# A nanobody against an MJ1316 domain, swap by swap

A methionine sits on a strand of the target, just after two glutamates and just before a proline, placing greasy and charged surface side by side. The target is the MJ1316 RNA cyclic group end recognition domain-containing protein from Cystobacterineae, and the binder was a nanobody of 119 residues.

Target sequence: MSHERFTTSREVYHRIRWDERFNSREFSIGYDAHGETLEEMPFNAFVPDGEIPWHRVWYFKQRHHIVWDRRERLDLLDSSQPPPA

Starting nanobody: QWQLVESGGGLVQAGGSLRLSCTASGFTVSSNGMGWYRQTAGNEREWVAWILPSGDTVYADSVKGRFTISRDNAKNTVYLQMNSLKPEDTAVYYCATFIRTGGRSTEYWGQGTPVTVSS

Predicted starting complex, target first:
């Protein structure tokens, strides 16, 4: 049986960035900005290995739907189905 | 209540300059990432520039070297200086900030300020 592991935020970022099936303009990145509030930025505003470290990236959104979430361990990036309710 | 109000749009000839302003109320502009989008009729909003709380800035390739985002904390205002304007920059410009609290995403958008660049 193959060993399945949860994808990292770094892997998700590079997948969206370089896989031409994805339109990076549709995505946004949520990150830990201290306290109980996450901040969100356009995907194309994120600088890899920059000010925001990978472990503070908590989710990726496509349009208005969460497609990857660290806390919920959600990974729907390749799914043709809507995210669970 | 968080609000964003844009101003500074107008008609300008190609090669000209404009400075857009986005004044925030209800929060401090230096405490959140903020930025600019633009939209033409029949198209989705396109990201233009972003400024992080640290002051670091990032630009879309189509505007890099011509546009500068900046912030004046005393006036609680974010600016977009647009130089070497092209007809392709014609759009309604919006400032925005986005947060997520308790699993709930909130998008704050201004009302938009139209910019027309004539050839």
């Amino acid at each position: 049986m193959s060993h399945e592991r949860f994808t990292t935020s770094r892997e998700v970022y590079h997948r969206i960035r370089w896989d031409e099936r994805f339109n990076s303009r549709e995505f946004s990145i949520g990150y830990d900005a201290h306290g109980e509030t996450l901040e969100e930025m356009p995907f194309n505003a994120f600088v890899p290995d920059g000010e925001i470290p990978w472990h503070r990236v908590w989710y990726f959104k496509q349009r208005h739907h969460i497609v990857w979430d660290r806390r919920e361990r959600l990974d729907l990036l390749d799914s043709s189905q809507p995210p669970p309710a | 209540q968080w609000q964003l109000v844009e101003s500074g749009g107008g008609l300008v000839q190609a090669g000209g300059s404009l400075r857009l302003s986005c004044t925030a109320s209800g929060f401090t502009v230096s405490s959140n990432g903020m930025g600019w989008y633009r939209q033409t009729a029949g198209n989705e909003r396109e990201w233009v520039a972003w400024i992080l709380p640290s002051g670091d800035t990032v630009y879309a390739d189509s505007v890099k070297g011509r546009f500068t985002i900046s912030r004046d904390n005393a006036k609680n205002t974010v600016y977009l200086q647009m130089n070497s304007l092209k007809p392709e920059d014609t759009a309604v410009y919006y400032c925005a900030t986005f947060i997520r609290t308790g699993g709930r995403s909130t998008e704050y958008w201004g009302q938009g300020t139209p910019v027309t660049v004539s050839s």

All structures and binding outcomes here were computed predictions, and none was measured. Residues are numbered sequentially along each chain, not by an antibody scheme.

In the starting model, the binder's framework and its second binding loop, CDR2, covered target M41, P42 and A45, while CDR3 ran alongside target L38 and E40. Each variant was made from the running best, initially this starting design.

## V58I

With V58I, the complex was predicted to be less stable. Binder V58, in CDR2, had rested against A45 on a target helix, and the isoleucine variant could not be placed reliably. Isoleucine is only one carbon larger, so space may have been tight there.

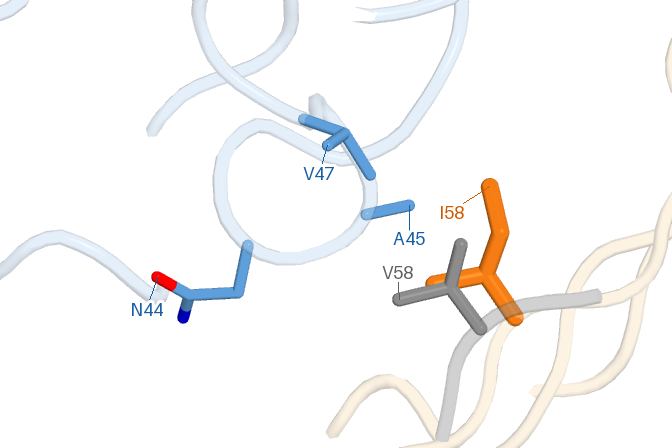
V58I near target N44, A45 and V47, with the old side chain gray, the new one orange and target residues blue. The close-ups each come from a single predicted structure, whose polar contacts are dashed; the description keeps to bonds found in a majority of the models.

## S105G

The S105G variant was a worse predicted binder than the running best. Binder S105, in CDR3, had only grazed target E40, Y59 and K61, and the variant had no dependable pose. Such light contacts explain little, though glycine removes a hydroxyl and may have loosened the loop.

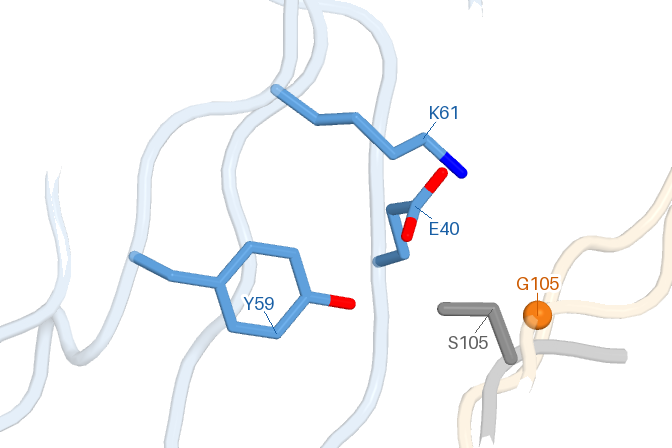
S105G beside target E40, Y59 and K61.

## W50V and G102R

Carrying W50V and G102R, the modelled complex appeared less stable than the running best, and its arrangement was uncertain. Binder W50, in CDR2, had covered target M41, P42 and A45, whereas G102, in CDR3, had no consistent partner. Losing the broad tryptophan ring is a plausible cause, but the new arginine could also have contributed.

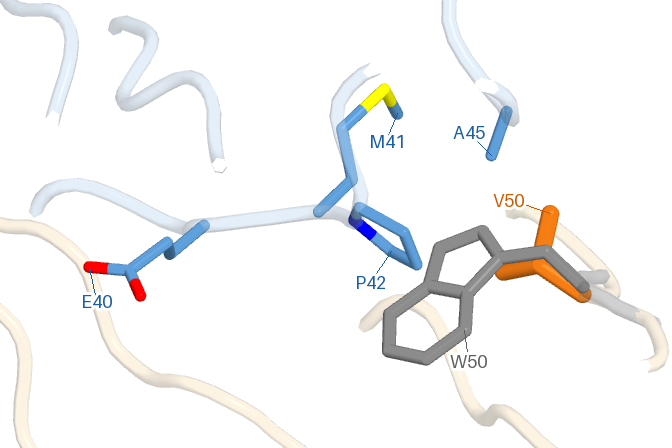
W50V, laid onto the earlier design's pose, with target E40, M41, P42 and A45.

## R100I

Following R100I, the target was predicted to be bound far better, and this variant became the running best. In CDR3, binder R100 had made a backbone-to-backbone hydrogen bond with target L38 and leaned on target Y59 and I66. Isoleucine instead lay against L38, E39 and E40 of the target strand. A compact, branched side chain that favors extended backbones probably suited this strand better than a long, flexible one.

Contacts shifted elsewhere too. Binder F98 gained target M41 and binder E46 gained target R25, although binder E44 came near the like-charged target E26. Binder G33 and S54 lost hydrogen bonds to target E39 and E51, respectively, and binder L52 drew away from target M41.

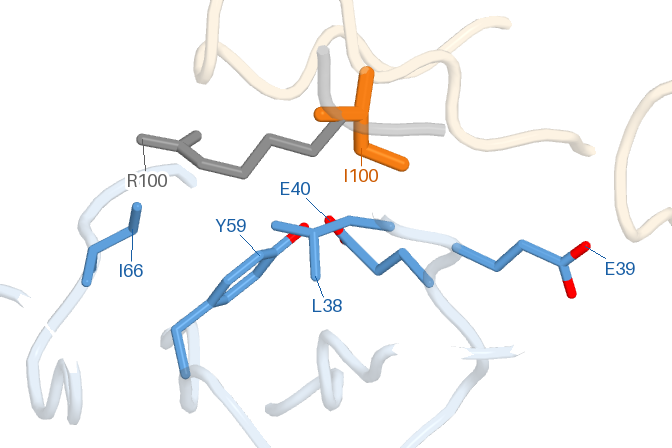
R100I among target L38, E39, E40, Y59 and I66.

## F98R and E107G

Once the binder acquired F98R and E107G, both in CDR3, the complex was expected to be far less stable. Binder F98 had nestled against target E40, M41 and P42, and binder E107 had formed a salt bridge with target K61. No trustworthy pose emerged. Because a ring and a charge pair were removed together, the blame could not be divided.

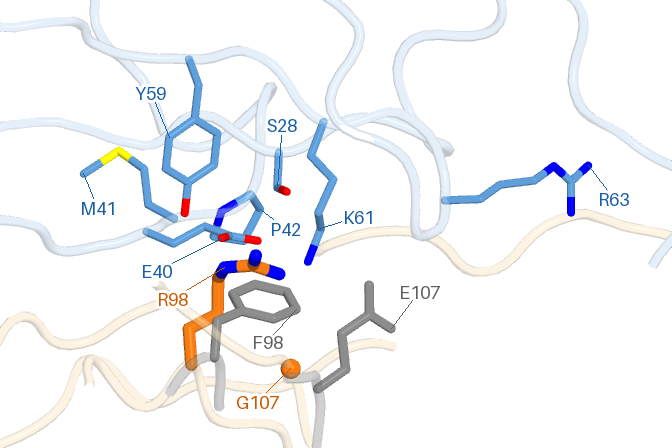
F98R and E107G, laid onto the earlier design's pose, near target E40, M41, P42 and K61.

## E107K

The E107K variant was computed to be a far worse binder than the running best, with no reliable placement on the target. The swap put a positive charge where the binder's glutamate had paired with target K61. Repulsion from that lysine, and perhaps from nearby target R63, is the likely reason.

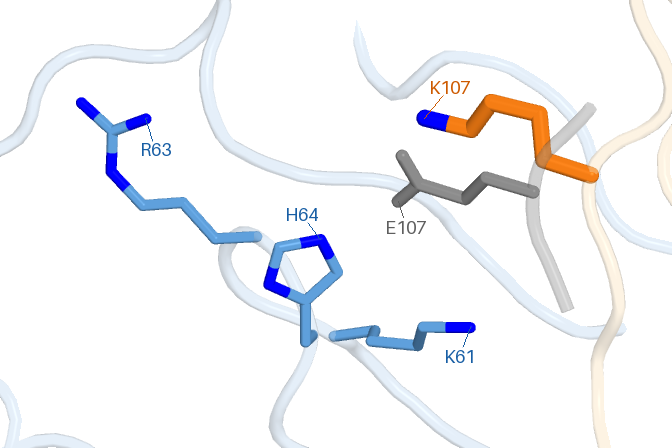
E107K near target K61, R63 and H64.

## S105M

With S105M, the modelled complex looked far less stable. In the running best, binder S105 now hydrogen-bonded to both target E40 and K61, as a hydroxyl can by donating and accepting at once. Methionine is bulkier and lacks that ability, which may explain why the variant found no convincing pose.

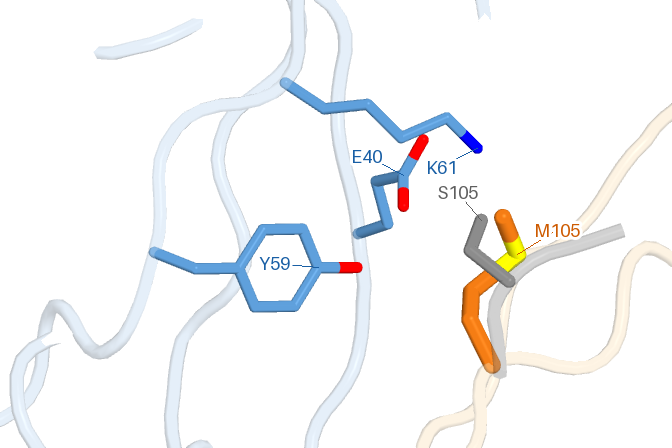
S105M with target E40, Y59 and K61.

## W50S and F98D

After W50S and F98D, predicted binding was far worse, and the binder's position was uncertain. Both binder rings had pressed on target M41 and P42, with F98 also touching target E40. Small polar replacements presumably left this patch uncovered, and aspartate may have repelled the target glutamate, but neither swap was tested alone.

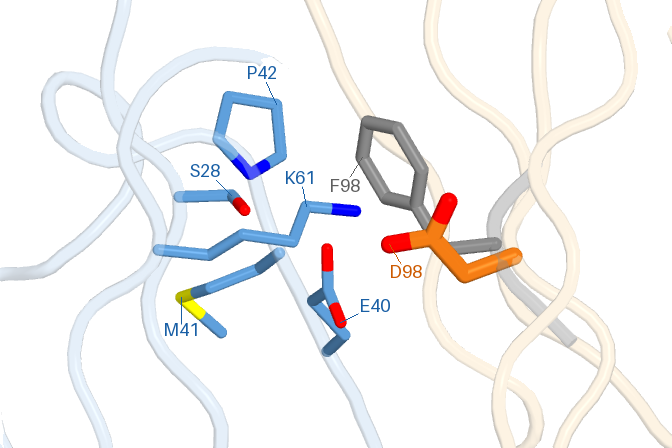
F98D, laid onto the earlier design's pose, near target E40, M41 and P42.

## F98N

Given F98N alone, the complex was predicted to be far less stable. The binder's asparagine still touched target E40 and even hydrogen-bonded to it, but the ring's contacts with target M41 and P42 were gone. So was the bridge from binder E107 to target K61. A new hydrogen bond apparently could not repay the loss of nonpolar packing.

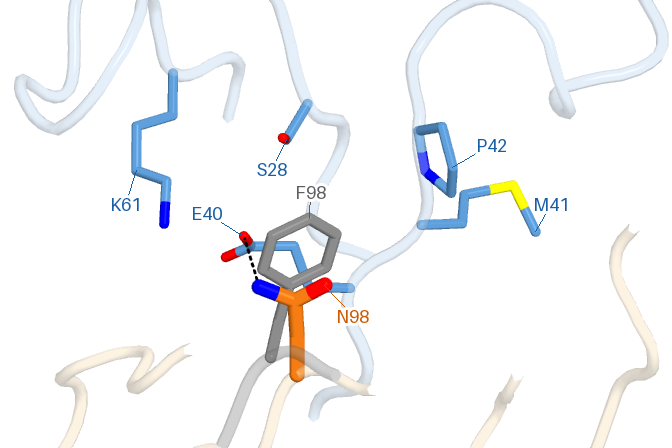
F98N among target S28, E40, M41, P42 and K61.

## E107Q

Against this target, the E107Q variant was a worse predicted binder than the running best. Glutamine keeps roughly the shape of glutamate without its charge. The salt bridge to target K61 disappeared, leaving only glancing contact with target S28, E40, R63 and H64, which suggests that the charge was useful in this design.

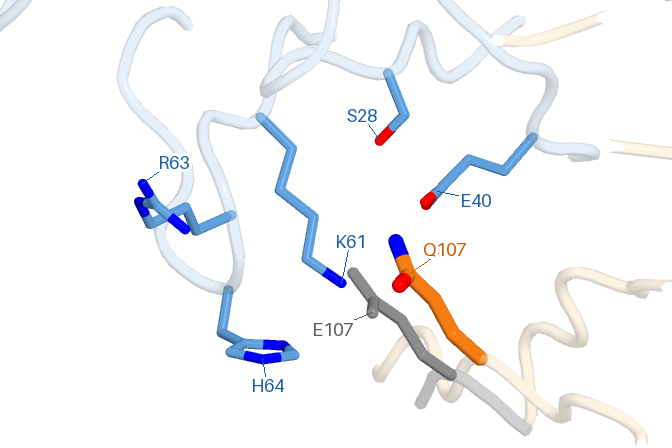
E107Q with target S28, E40, K61, R63 and H64.

## L52M

Carrying L52M, the modelled complex appeared more stable, and the swap joined R100I in the running best. Binder L52, in CDR2, had only brushed target Y31 and M41, whereas methionine settled against M41. Its longer, unbranched chain probably reached that surface more easily. Binder F98 also picked up target S28.

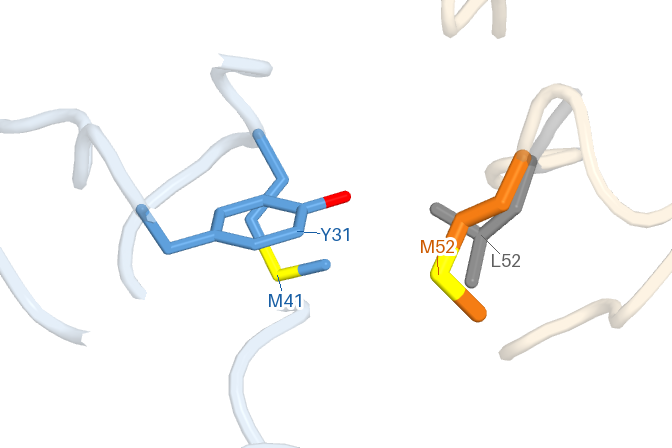
L52M beside target Y31 and M41.

## V58T

Following V58T, the target was predicted to be bound less well than by the running best. Threonine kept valine's contact with target A45 and added a hydrogen bond to its backbone. Other gains included a hydrogen bond from binder S54 to target E51, but binder E44, P53 and F98 lost contacts with target N23, E39 and S28, respectively. This mixed exchange does not clearly explain the result.

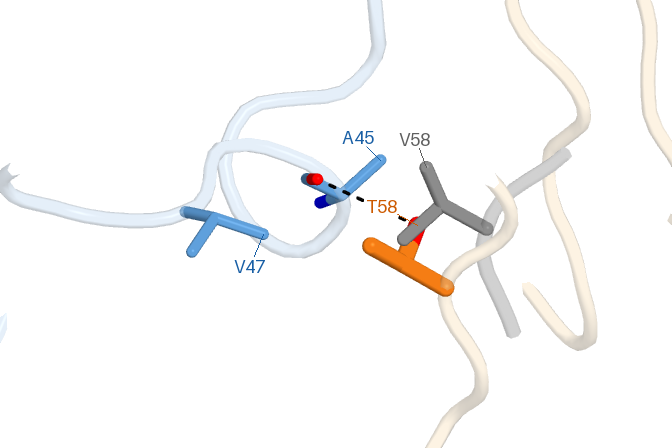
V58T beside target A45 and V47.

## I100R

With I100R restoring the starting residue, the complex was expected to be far less stable. Arginine kept target L38, reached target Y59 and formed a salt bridge with target D69, but gave up isoleucine's packing against target E39 and E40. Binder E46 also lost target R25, and binder F98 lost target S28. Close fit along the strand again seemed to matter more than arginine's longer reach.

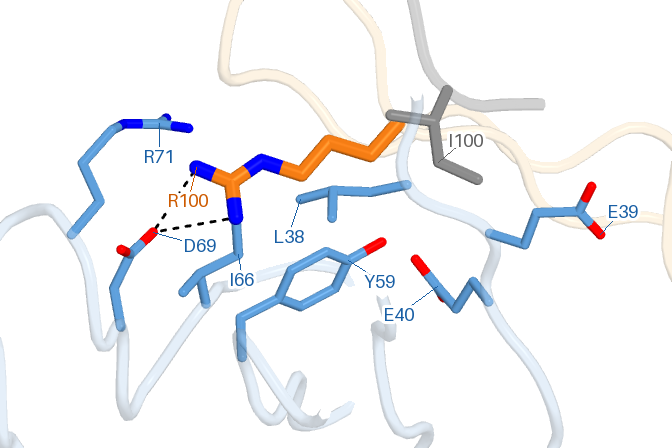
I100R among target L38, E39, E40, Y59 and D69.

## M52R and V58T

The variant with M52R and V58T was a better predicted binder, and both swaps passed into the running best. Where binder M52 had rested on target M41, arginine lay against target Y31, M41 and I52, hydrogen-bonded to Y31 and formed a salt bridge with target E39. Binder T58 only skimmed target A45 and V47, a lighter touch on A45 than valine's.

Since V58T alone had been unfavorable, the arginine probably supplied the gain. Its hydrocarbon stem and charged tip suit a site with both greasy and acidic parts.

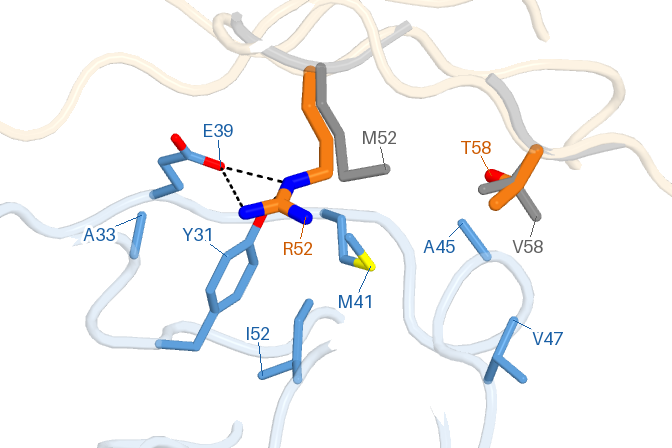
M52R and V58T with target Y31, E39, M41, A45, V47 and I52.

## W50L and R52Y

Bearing W50L and R52Y, the modelled complex appeared far less stable than the running best and had no dependable pose. Leucine offers less surface than binder W50 had spread over target M41, P42 and A45, and tyrosine cannot replace the salt bridge from binder R52 to target E39. Either change, or both, could have been responsible.

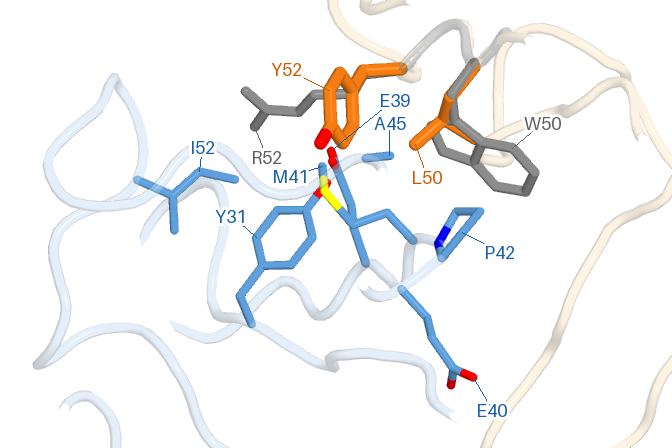
W50L and R52Y, laid onto the earlier design's pose, near target Y31, E39, M41, P42 and A45.

## S105R

After S105R, the target was predicted to be bound far worse. Binder serine had hydrogen-bonded to target E40 and K61, whereas arginine made a salt bridge with the glutamate but pressed its positive charge against the lysine. Binder E44 gained a bridge to target R63, yet binder E46 lost its bridge to target R25, and binder F98 and I100 each lost some packing. Bulk and repulsion together may have displaced the loop.

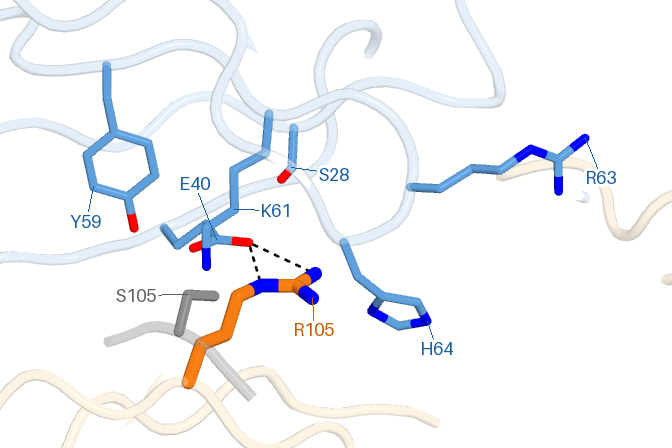
S105R near target S28, E40, K61 and R63.

## R52F

When the binder took on R52F, the complex was predicted to be less stable. Phenylalanine kept contact with target M41 but lost target Y31, I52 and the salt bridge to E39, suggesting that a ring served only part of this site. Elsewhere, binder E44 paired with target R63, while binder E107 approached the like-charged target E40.

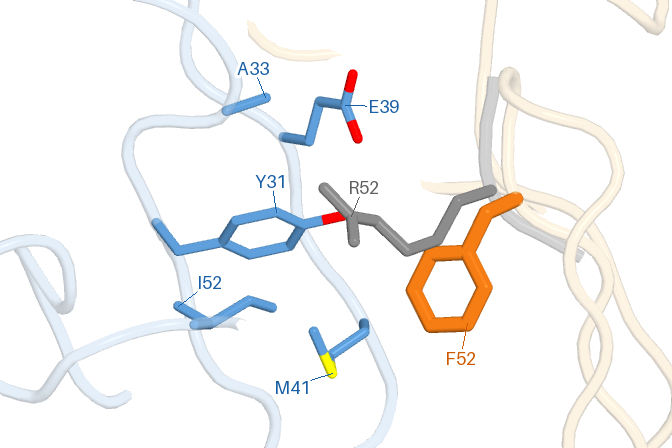
R52F among target Y31, E39, M41 and I52.

## E107Q alongside binder R52 and T58

In this setting, the E107Q variant was predicted to bind about as well as the running best, and it was not carried forward. Glutamine lost the bridge to target K61 and found no regular partner, and binder I100 slipped off target E40. The contacts do not show why the same swap had been costly earlier, though the added contacts of binder R52 may have made the bridge dispensable.

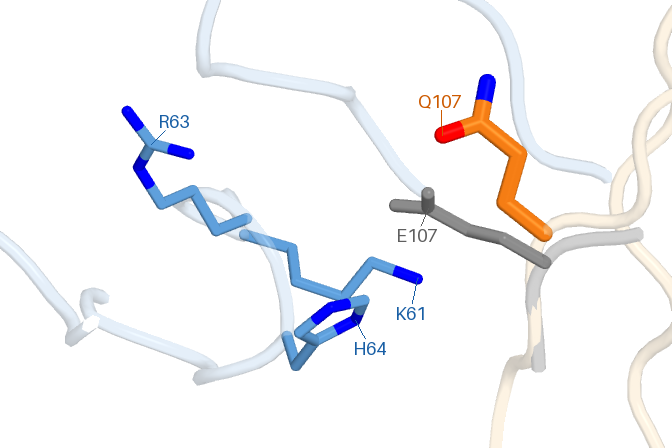
E107Q near target K61, R63 and H64.

## The overall best and what the target wants

The best design differed from the start by L52R, V58T and R100I. It was predicted to bind far better than the start, with a confidently modelled interface.

Its sequence: QWQLVESGGGLVQAGGSLRLSCTASGFTVSSNGMGWYRQTAGNEREWVAWIRPSGDTTYADSVKGRFTISRDNAKNTVYLQMNSLKPEDTAVYYCATFIITGGRSTEYWGQGTPVTVSS

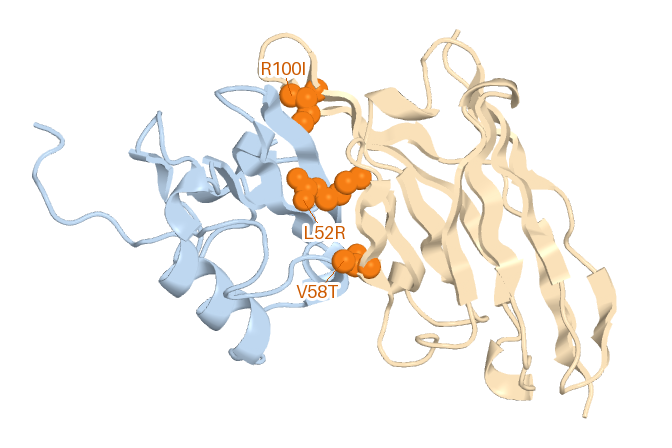
The whole final complex, with the target pale blue, the binder pale orange and side chains that differ from the start as orange spheres.

The predictions favor aromatic cover for target M41 and P42, supplied by binder F98 and W50, with framework Y37 and W47 also against the proline. The evidence is firmest for F98, since W50 was only ever changed alongside another residue. Around this core, they favor a compact nonpolar isoleucine at binder position 100, lying along target L38 to E40, and an arginine at binder position 52, reaching target Y31, E39 and M41.

Between target E40 and K61, they favor the small hydroxyl of binder S105 over glycine, methionine or arginine. Glutamate is the safest choice at binder position 107, where glutamine was tolerated in only one setting and lysine is best avoided. At binder position 58, valine fared better than either single swap, so the retained threonine should not be read as an improvement.

Finally, the predictions disfavor giving up packing on the target strand for an isolated hydrogen bond or salt bridge, as asparagine at binder position 98 and arginine at 100 did. They favor polar contacts that come with the packing intact, as those of binder R52 did.